Student: The target is 30S ribosomal protein S25 from Pyrodictiaceae, with this sequence: MSERSGHEYTAFIPESLYKRISREIRREKYVTPYMLSEKYDMTVSLAKQVLRRLEKEGIVELYAPNRRAPIYIVKEGK

The starting minibinder is: HSLLEALARAAASVRILIAGIEEIGDAHRSLFDDNDPADRELFRERRRLLRNARRAVASGELRRIRRAKRILPGFFHRLIERIIAKHDAQQ

Folding the sequences together gives this model.
Amino acid sequence: MSERSGHEYTAFIPESLYKRISREIRREKYVTPYMLSEKYDMTVSLAKQVLRRLEKEGIVELYAPNRRAPIYIVKEGK
Amino acid sequence: HSLLEALARAAASVRILIAGIEEIGDAHRSLFDDNDPADRELFRERRRLLRNARRAVASGELRRIRRAKRILPGFFHRLIERIIAKHDAQQ
Repeated sequence: MSERSGHEYTAFIPESLYKRISREIRREKYVTPYMLSEKYDMTVSLAKQVLRRLEKEGIVELYAPNRRAPIYIVKEGK
Repeated sequence: HSLLEALARAAASVRILIAGIEEIGDAHRSLFDDNDPADRELFRERRRLLRNARRAVASGELRRIRRAKRILPGFFHRLIERIIAKHDAQQ
């Protein structure tokens, strides 16, 4: 993995990765952009986009709003 | 080299965890009370763990970096859970 700093080059994620994220976060109680960024090797900015999409699809819910460090809860994961 | 790749991946992971623990603690700092001993202890532990993790990355030693990668997620989760509890208490 040679392109850790390729944040600007990924304006979106592949659908296969999104579907994988959707499945796997159901095991978690909460998720943050930093947790996604670390686990799935994406920029924090892209992780925020992914979380907004997951929220629109009802998979997560914004629990502790914060411009810098939002915390989402996983709706189906209990 | 696979060893160089393992080192780079582990170091990158630890840097993201450091950034996350820093940012989430700073961003939600106002929920915590400097006069509460439990809150002081949590932030003292945060400072210690971040210092140790930064030193591990700077060392370039894979074993130290992997140890930090093993330890930081647990603390990150505990910090998040404490923030959630503080939010609940403010209802």

Tutor: All the structures and binding effects we discuss are predicted by computer, not measured in a laboratory.

Student: The first step is A12D, on the binder's first helix, where Ala12 has no steady contact with the target. What happens?

Tutor: Computed binding stays about level. Asp12 finds no lasting partner either, so its charge probably matters little here. We keep the starting design as the baseline.

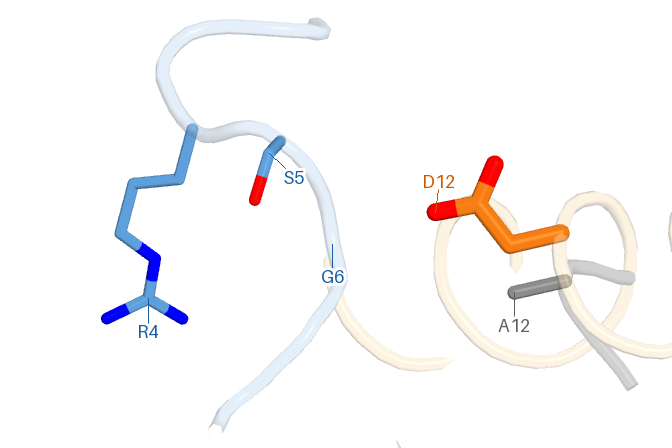
A12D near the target's Arg4, Ser5 and Gly6, with the old side chain gray, the new one orange and target residues blue. These views use one predicted model apiece and draw its polar contacts as dashes; a bond that most other predictions lack is treated as absent in the text.

Student: What about H28M/E81R? The binder's His28 lies against the target's Asn66 and Ile71 and hydrogen-bonds to the Ala69 backbone. Glu81, on the third helix, touches and hydrogen-bonds to the target's Tyr30.

Tutor: There is little change in computed binding, and the baseline stays. Met28 only grazes the target, while Arg81 rests on Tyr30 without a hydrogen bond. Those bonds may be dispensable, though the mutations could offset each other.

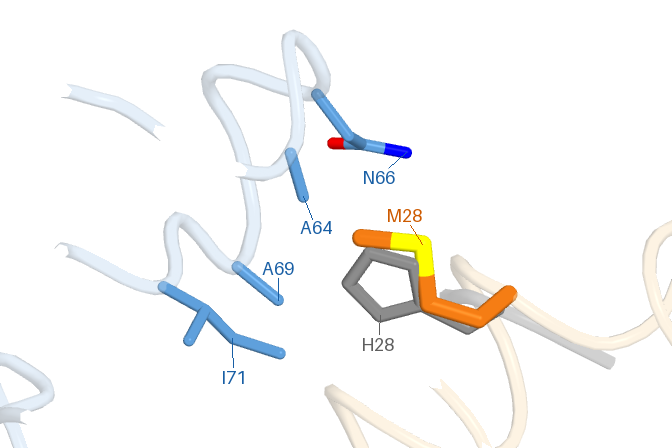
H28M beside the target's Ala64, Asn66, Ala69 and Ile71.

Student: Next is F76H/I83V, both on the third helix. Phe76 sits against the target's Tyr34 and Met35, and Ile83 against its Ile71.

Tutor: Computed binding goes up, and this becomes the baseline. His76 just brushes the target's Thr32, Tyr34 and Met35, while Val83 still reaches Ile71. The contacts don't explain the gain, and neither mutation can be credited alone.

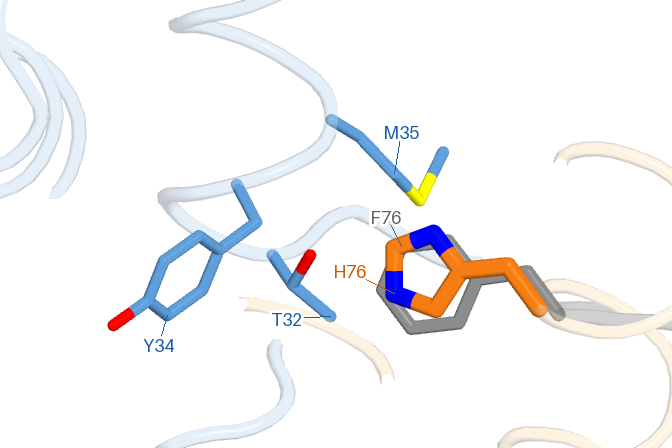
F76H with the target's Thr32, Tyr34 and Met35.

Student: And E23R/I80R? The binder's Glu23 touches the target's Tyr34 and forms a salt bridge with its Arg68. Ile80 nestles against the target's Tyr30, Thr32 and Ile71.

Tutor: Computed binding goes down sharply, and the pair is dropped. No reliable bound arrangement emerges. Arg23 would face another positive charge, and Arg80 would push a long, charged side chain into a largely nonpolar patch. Either could be responsible.

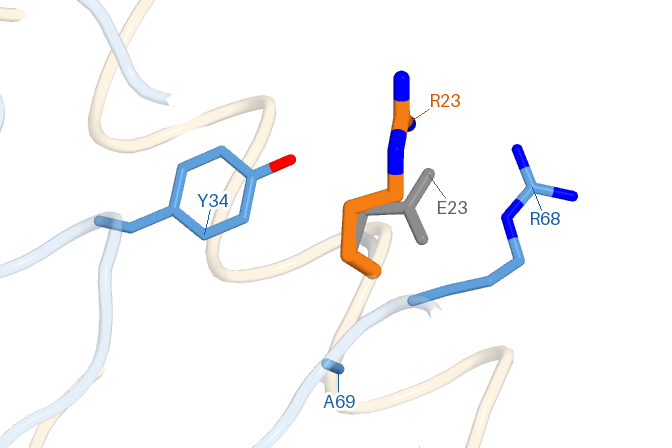
E23R overlaid on the earlier design's pose, with the target's Tyr34, Arg68 and Ala69.

Student: What does L17W do? Leu17, on the first helix, leans on the target's Glu38.

Tutor: It makes computed binding go up, so Trp17 joins the baseline. It keeps Glu38 and also reaches the target's Met35, suggesting that the broad ring covers nonpolar surface that leucine misses. Other contacts shift too: the binder's His76 now hydrogen-bonds to the target's Thr32, and Ile24 moves from the target's Ile71 to Tyr34.

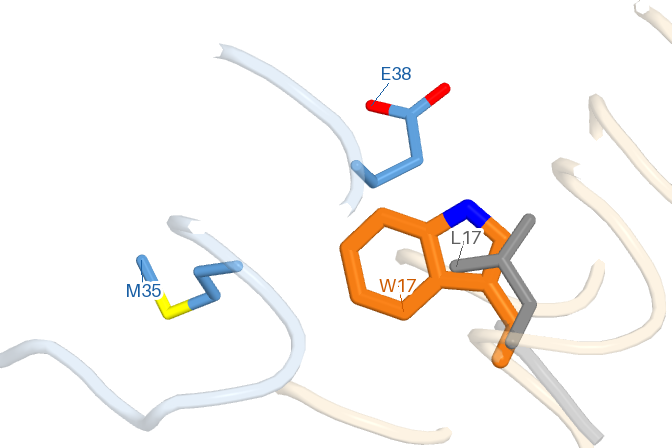
L17W with the target's Met35 and Glu38.

Student: Then L4Y/G20M/I24V, all on the first helix. Leu4 has no regular target contact, Gly20 skims the target's Tyr34, and Ile24 rests on that same ring.

Tutor: Computed binding goes down a long way, and we keep the baseline. The binder's placement is too uncertain to read contacts. Glycine has no side chain, so methionine may crowd Tyr34, but the other mutations could contribute.

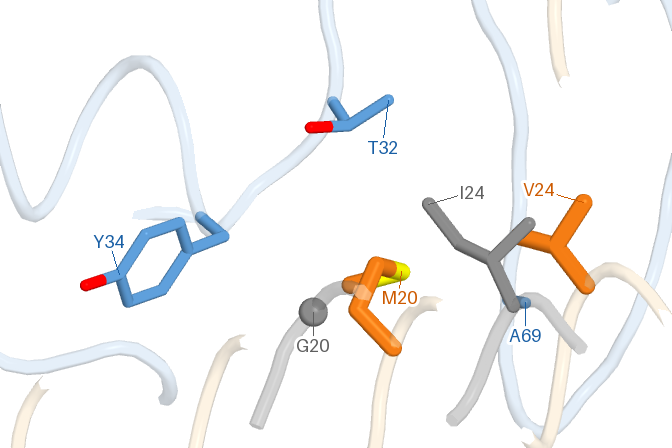
G20M and I24V near the target's Thr32, Tyr34 and Ala69.

Student: How about L7I? The binder's Leu7 makes no sustained contact with the target.

Tutor: Computed binding hardly moves, so the baseline stands. Ile7 also stays clear of the target, and a similar nonpolar side chain presumably serves equally well there.

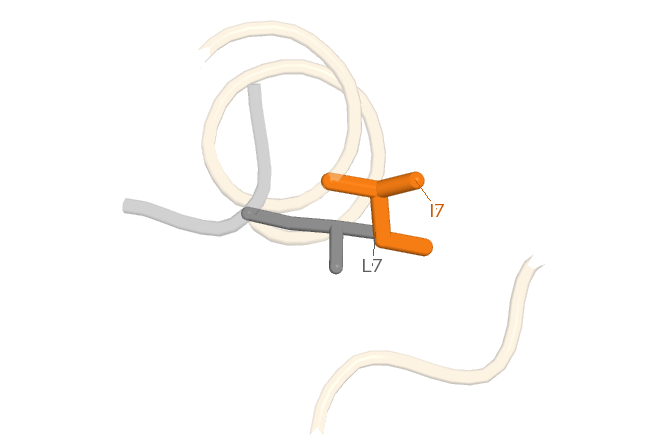
L7I, with no target residue close enough to draw.

Student: What about A8M/G20L? The binder's Ala8 grazes the target's Ser5, and Gly20 lies lightly against its Tyr34.

Tutor: Down goes computed binding, by a wide margin, and neither is kept. Met8 has no steady partner. Leu20 presses on the target's Tyr34 and Met35, while the binder's Ser13 loses its hydrogen bond to the target's Glu38. Together with the Met20 variant, this suggests that bulk here displaces the helix, although neither step isolates position 20.

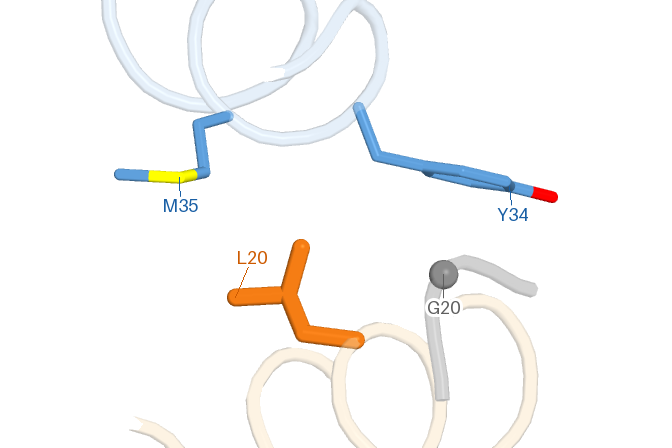
G20L with the target's Tyr34 and Met35.

Student: Next, I16A/V83F. The binder's Ile16 fits against the target's His7, Tyr34, Ser37 and Glu38, and Val83 meets its Ile71.

Tutor: Computed binding goes down steeply, so the baseline remains. Ala16 retains only a faint touch on Tyr34, while Phe83 contacts the target's Tyr63 as well as Ile71. Stripping away a well-fitted side chain at 16 is a likely cost, though the larger ring at 83 may also interfere.

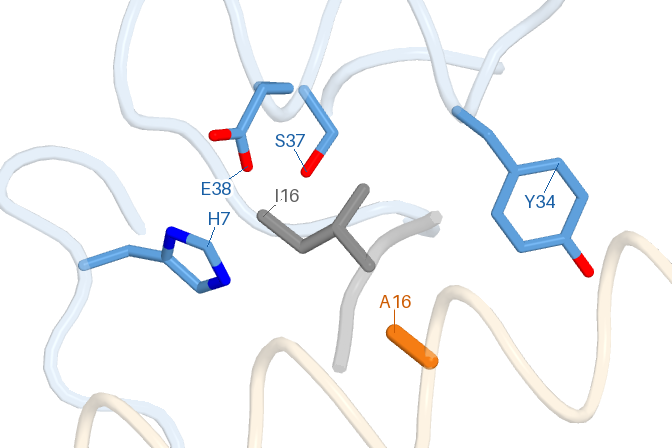
I16A with the target's His7, Tyr34, Ser37 and Glu38.

Student: And R9W/I16D/H28S? The binder's Arg9 brushes the target's Ser5, Ile16 has the partners just named, and His28 meets the target's Asn66 and Ala69 backbone.

Tutor: This sends computed binding far down, and it is discarded. Trp9 touches the target's Gly6, Ser28 its Pro65, and Asp16 its Val44, abandoning isoleucine's partners. Aspartate probably suits this site poorly, offering little nonpolar surface and a negative charge near Glu38, but its share of the loss is uncertain.

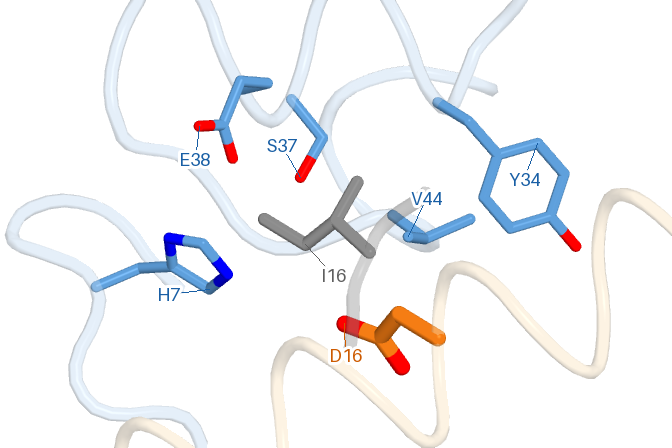
I16D with the target's His7, Tyr34, Ser37, Glu38 and Val44.

Student: What happens with K69F/H76V, on the third helix? Lys69 scarcely reaches the target's Glu38. His76 hydrogen-bonds to the target's Thr32 and lies against Met35.

Tutor: Computed binding goes down heavily, and the baseline holds. Phe69 settles against Glu38, while Val76 loses steady contact with the target. Valine may be too short where both phenylalanine and histidine reach across. Removing a positive charge near Glu38 could also hurt.

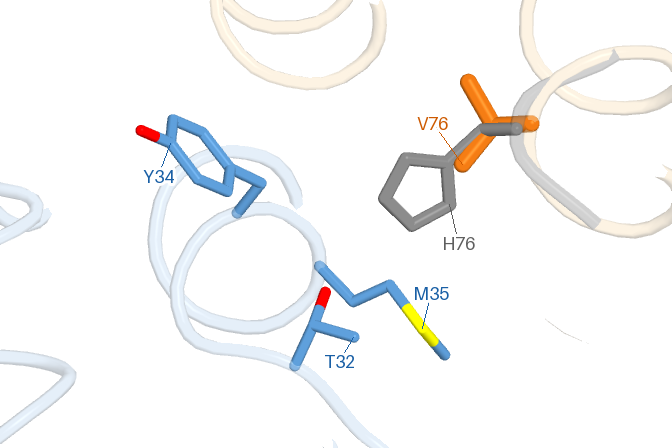
H76V with the target's Thr32, Tyr34 and Met35.

Student: What about A19T? The binder's Ala19 rests on the target's Tyr34.

Tutor: Computed binding is essentially unchanged, as is the baseline. Thr19 still touches Tyr34. The binder's Glu23 swaps its salt bridge with the target's Arg68 for a hydrogen bond to Tyr34, so that bridge appears replaceable.

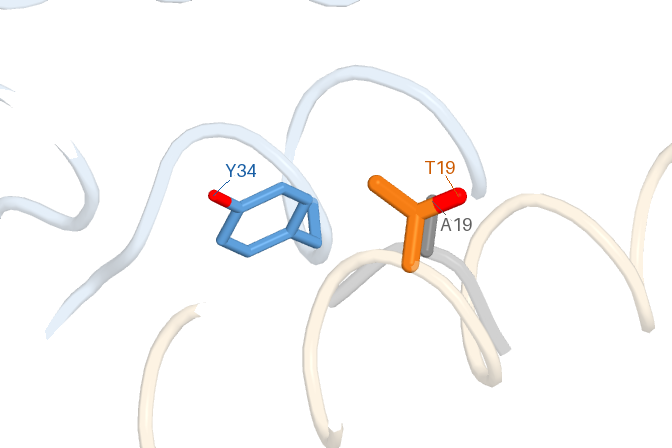
A19T beside the target's Tyr34.

Student: And A8Y, where the binder's alanine just reaches the target's Ser5?

Tutor: It leaves computed binding about where it was, and isn't adopted. Tyr8 lies against the target's Gly6, apparently to little benefit. Since a large residue fits here, Leu20 looks the likelier cause of the loss with A8M/G20L.

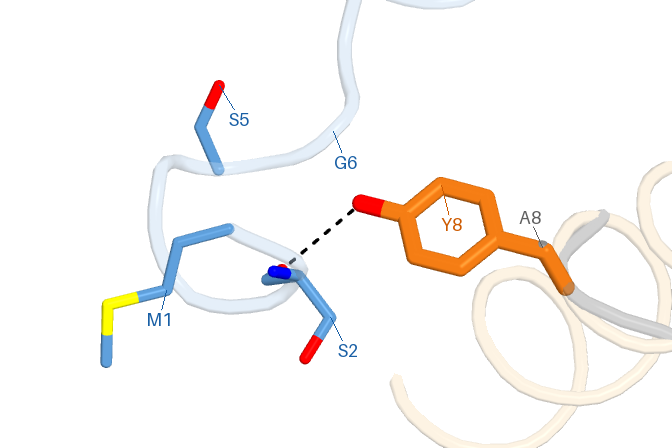
A8Y near the target's Met1, Ser2, Ser5 and Gly6.

Student: How does A19V fare, again replacing the alanine against the target's Tyr34?

Tutor: Computed binding holds steady, and we stay with the baseline. Val19 keeps the Tyr34 contact. Alanine, threonine and valine all seem to fit, with no clear reward for the extra bulk.

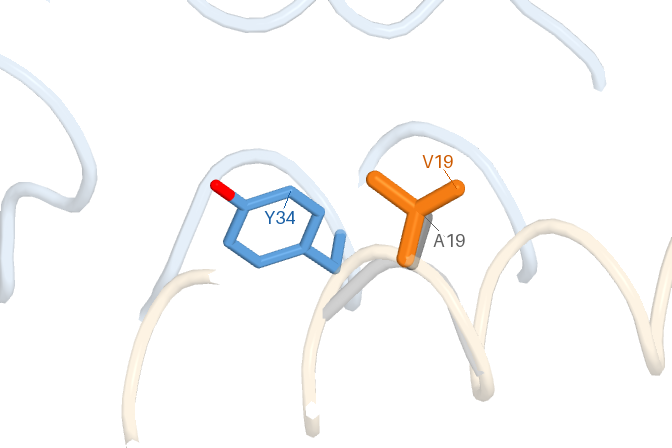
A19V beside the target's Tyr34.

Student: Then I16L. The binder's Ile16 contacts the target's His7, Tyr34, Ser37 and Glu38.

Tutor: Computed binding goes down sharply, so isoleucine stays. Leu16 keeps Ser37 and Glu38 but loses His7 and Tyr34, and the binder's His76 loses its bond to the target's Thr32. Leucine is the same size but branches farther from the backbone, so shape seems decisive. This single mutation also supports blaming position 16 in the alanine and aspartate variants.

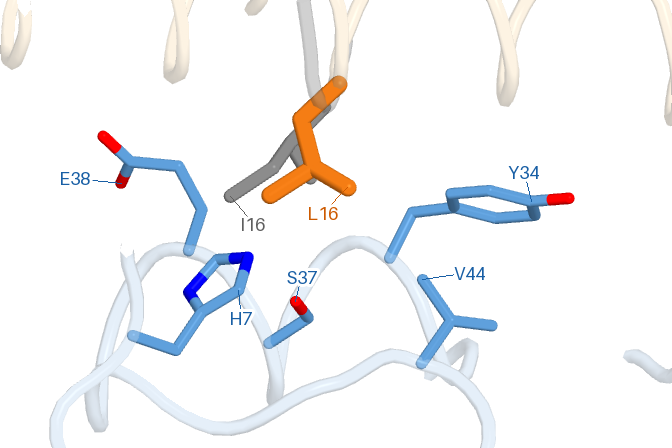
I16L with the target's His7, Tyr34, Ser37, Glu38 and Val44.

Student: What about L4G/E23Y? The binder's Leu4 has no stable target partner. Glu23 lies against the target's Tyr34 and Arg68, forming a salt bridge with the latter.

Tutor: Computed binding goes down, and the pair is set aside. Gly4 remains out of contact, and Tyr23 only skims the target's Tyr34 and Ala69. Tyrosine seems to replace neither of glutamate's possible polar interactions, though glycine could also loosen the helix.

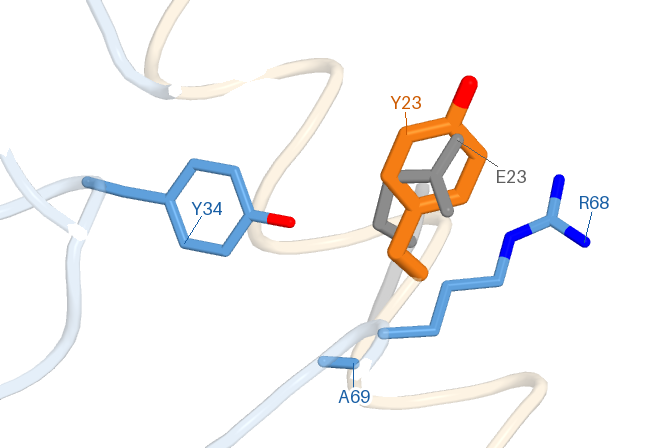
E23Y with the target's Tyr34, Arg68 and Ala69.

Student: And E5K/S13D/H28N? The binder's Glu5 has no lasting target contact, Ser13 hydrogen-bonds to the target's Glu38, and His28 meets its Asn66 and Ala69 backbone.

Tutor: With these, computed binding goes down, and the baseline is retained. Lys5 finds no partner, Asn28 grazes the target's Ala64, and Asp13 puts a negative charge beside Glu38. That repulsion is a plausible cause, especially as His28 was replaced without clear cost in H28M/E81R, but it isn't isolated.

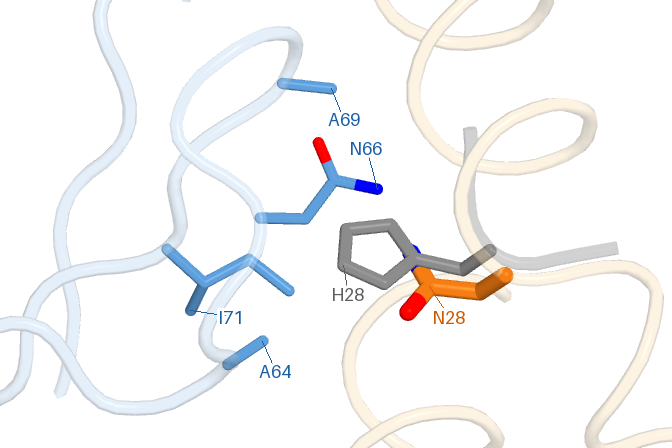
H28N with the target's Ala64, Asn66, Ala69 and Ile71.

Student: What about A19T/S30P/I80V? The binder's Ala19 touches the target's Tyr34, and Ser30, on the first helix, has no steady contact. Ile80 meets the target's Tyr30, Thr32 and Ile71.

Tutor: Computed binding goes up, and all three enter the baseline. Thr19 brushes Tyr34, Pro30 stays out of contact, and Val80 keeps Tyr30 and Ile71. The binder's Glu23 again trades its salt bridge for a hydrogen bond to Tyr34. A19T alone made no clear difference, which points to the other mutations or the combination, but the contacts offer no clear explanation.

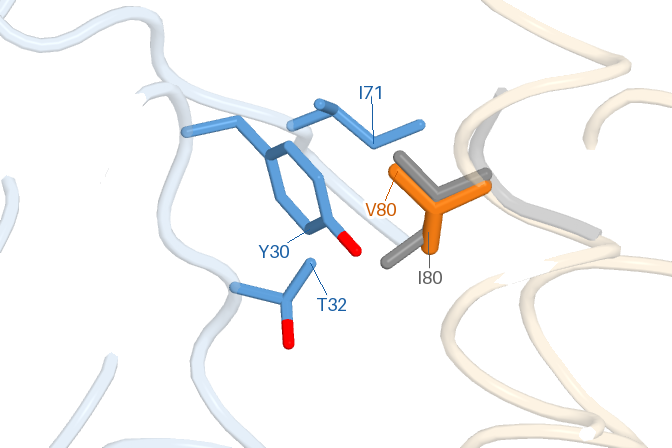
I80V with the target's Tyr30, Thr32 and Ile71.

Student: Which design comes out best overall?

Tutor: That one, carrying L17W/A19T/S30P/F76H/I80V/I83V. Its computed binding is far above the start's, and its interface is predicted with confidence. Its sequence is: HSLLEALARAAASVRIWITGIEEIGDAHRPLFDDNDPADRELFRERRRLLRNARRAVASGELRRIRRAKRILPGFHHRLVERVIAKHDAQQ

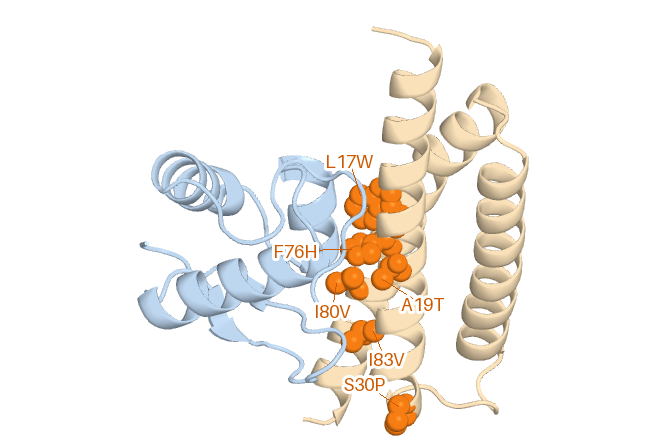
The final complex, with the target pale blue, the binder pale orange and side chains that differ from the start as orange spheres.

Student: So what does this target want from a binder?

Tutor: The predictions favor a close fit of the binder's first helix against the target's Tyr34, Met35, Ser37 and Glu38. The clearest evidence is for isoleucine at 16 and tryptophan at 17. Position 20 seems to need glycine's lack of bulk, while 19 accepts several small residues. Ser13 offers a hydrogen bond to Glu38, and Glu23 can pair with the target's Tyr34 or Arg68. In the final model, Arg68 forms a salt bridge with the binder's Asp26.

On the third helix, the predictions favor His76 beside the target's Thr32, and compact nonpolar residues at 80 and 83 against its Ile71, though these mutations all came in combinations. The binder's His77, Ile84, His87 and Asp88 complete the surface over the target's Tyr30 and Tyr63, but were never varied.

The predictions argue against reshaping Ile16, even to leucine. More tentatively, they argue against bulk at 20, negative charge near Glu38, and arginine at 23 or 80.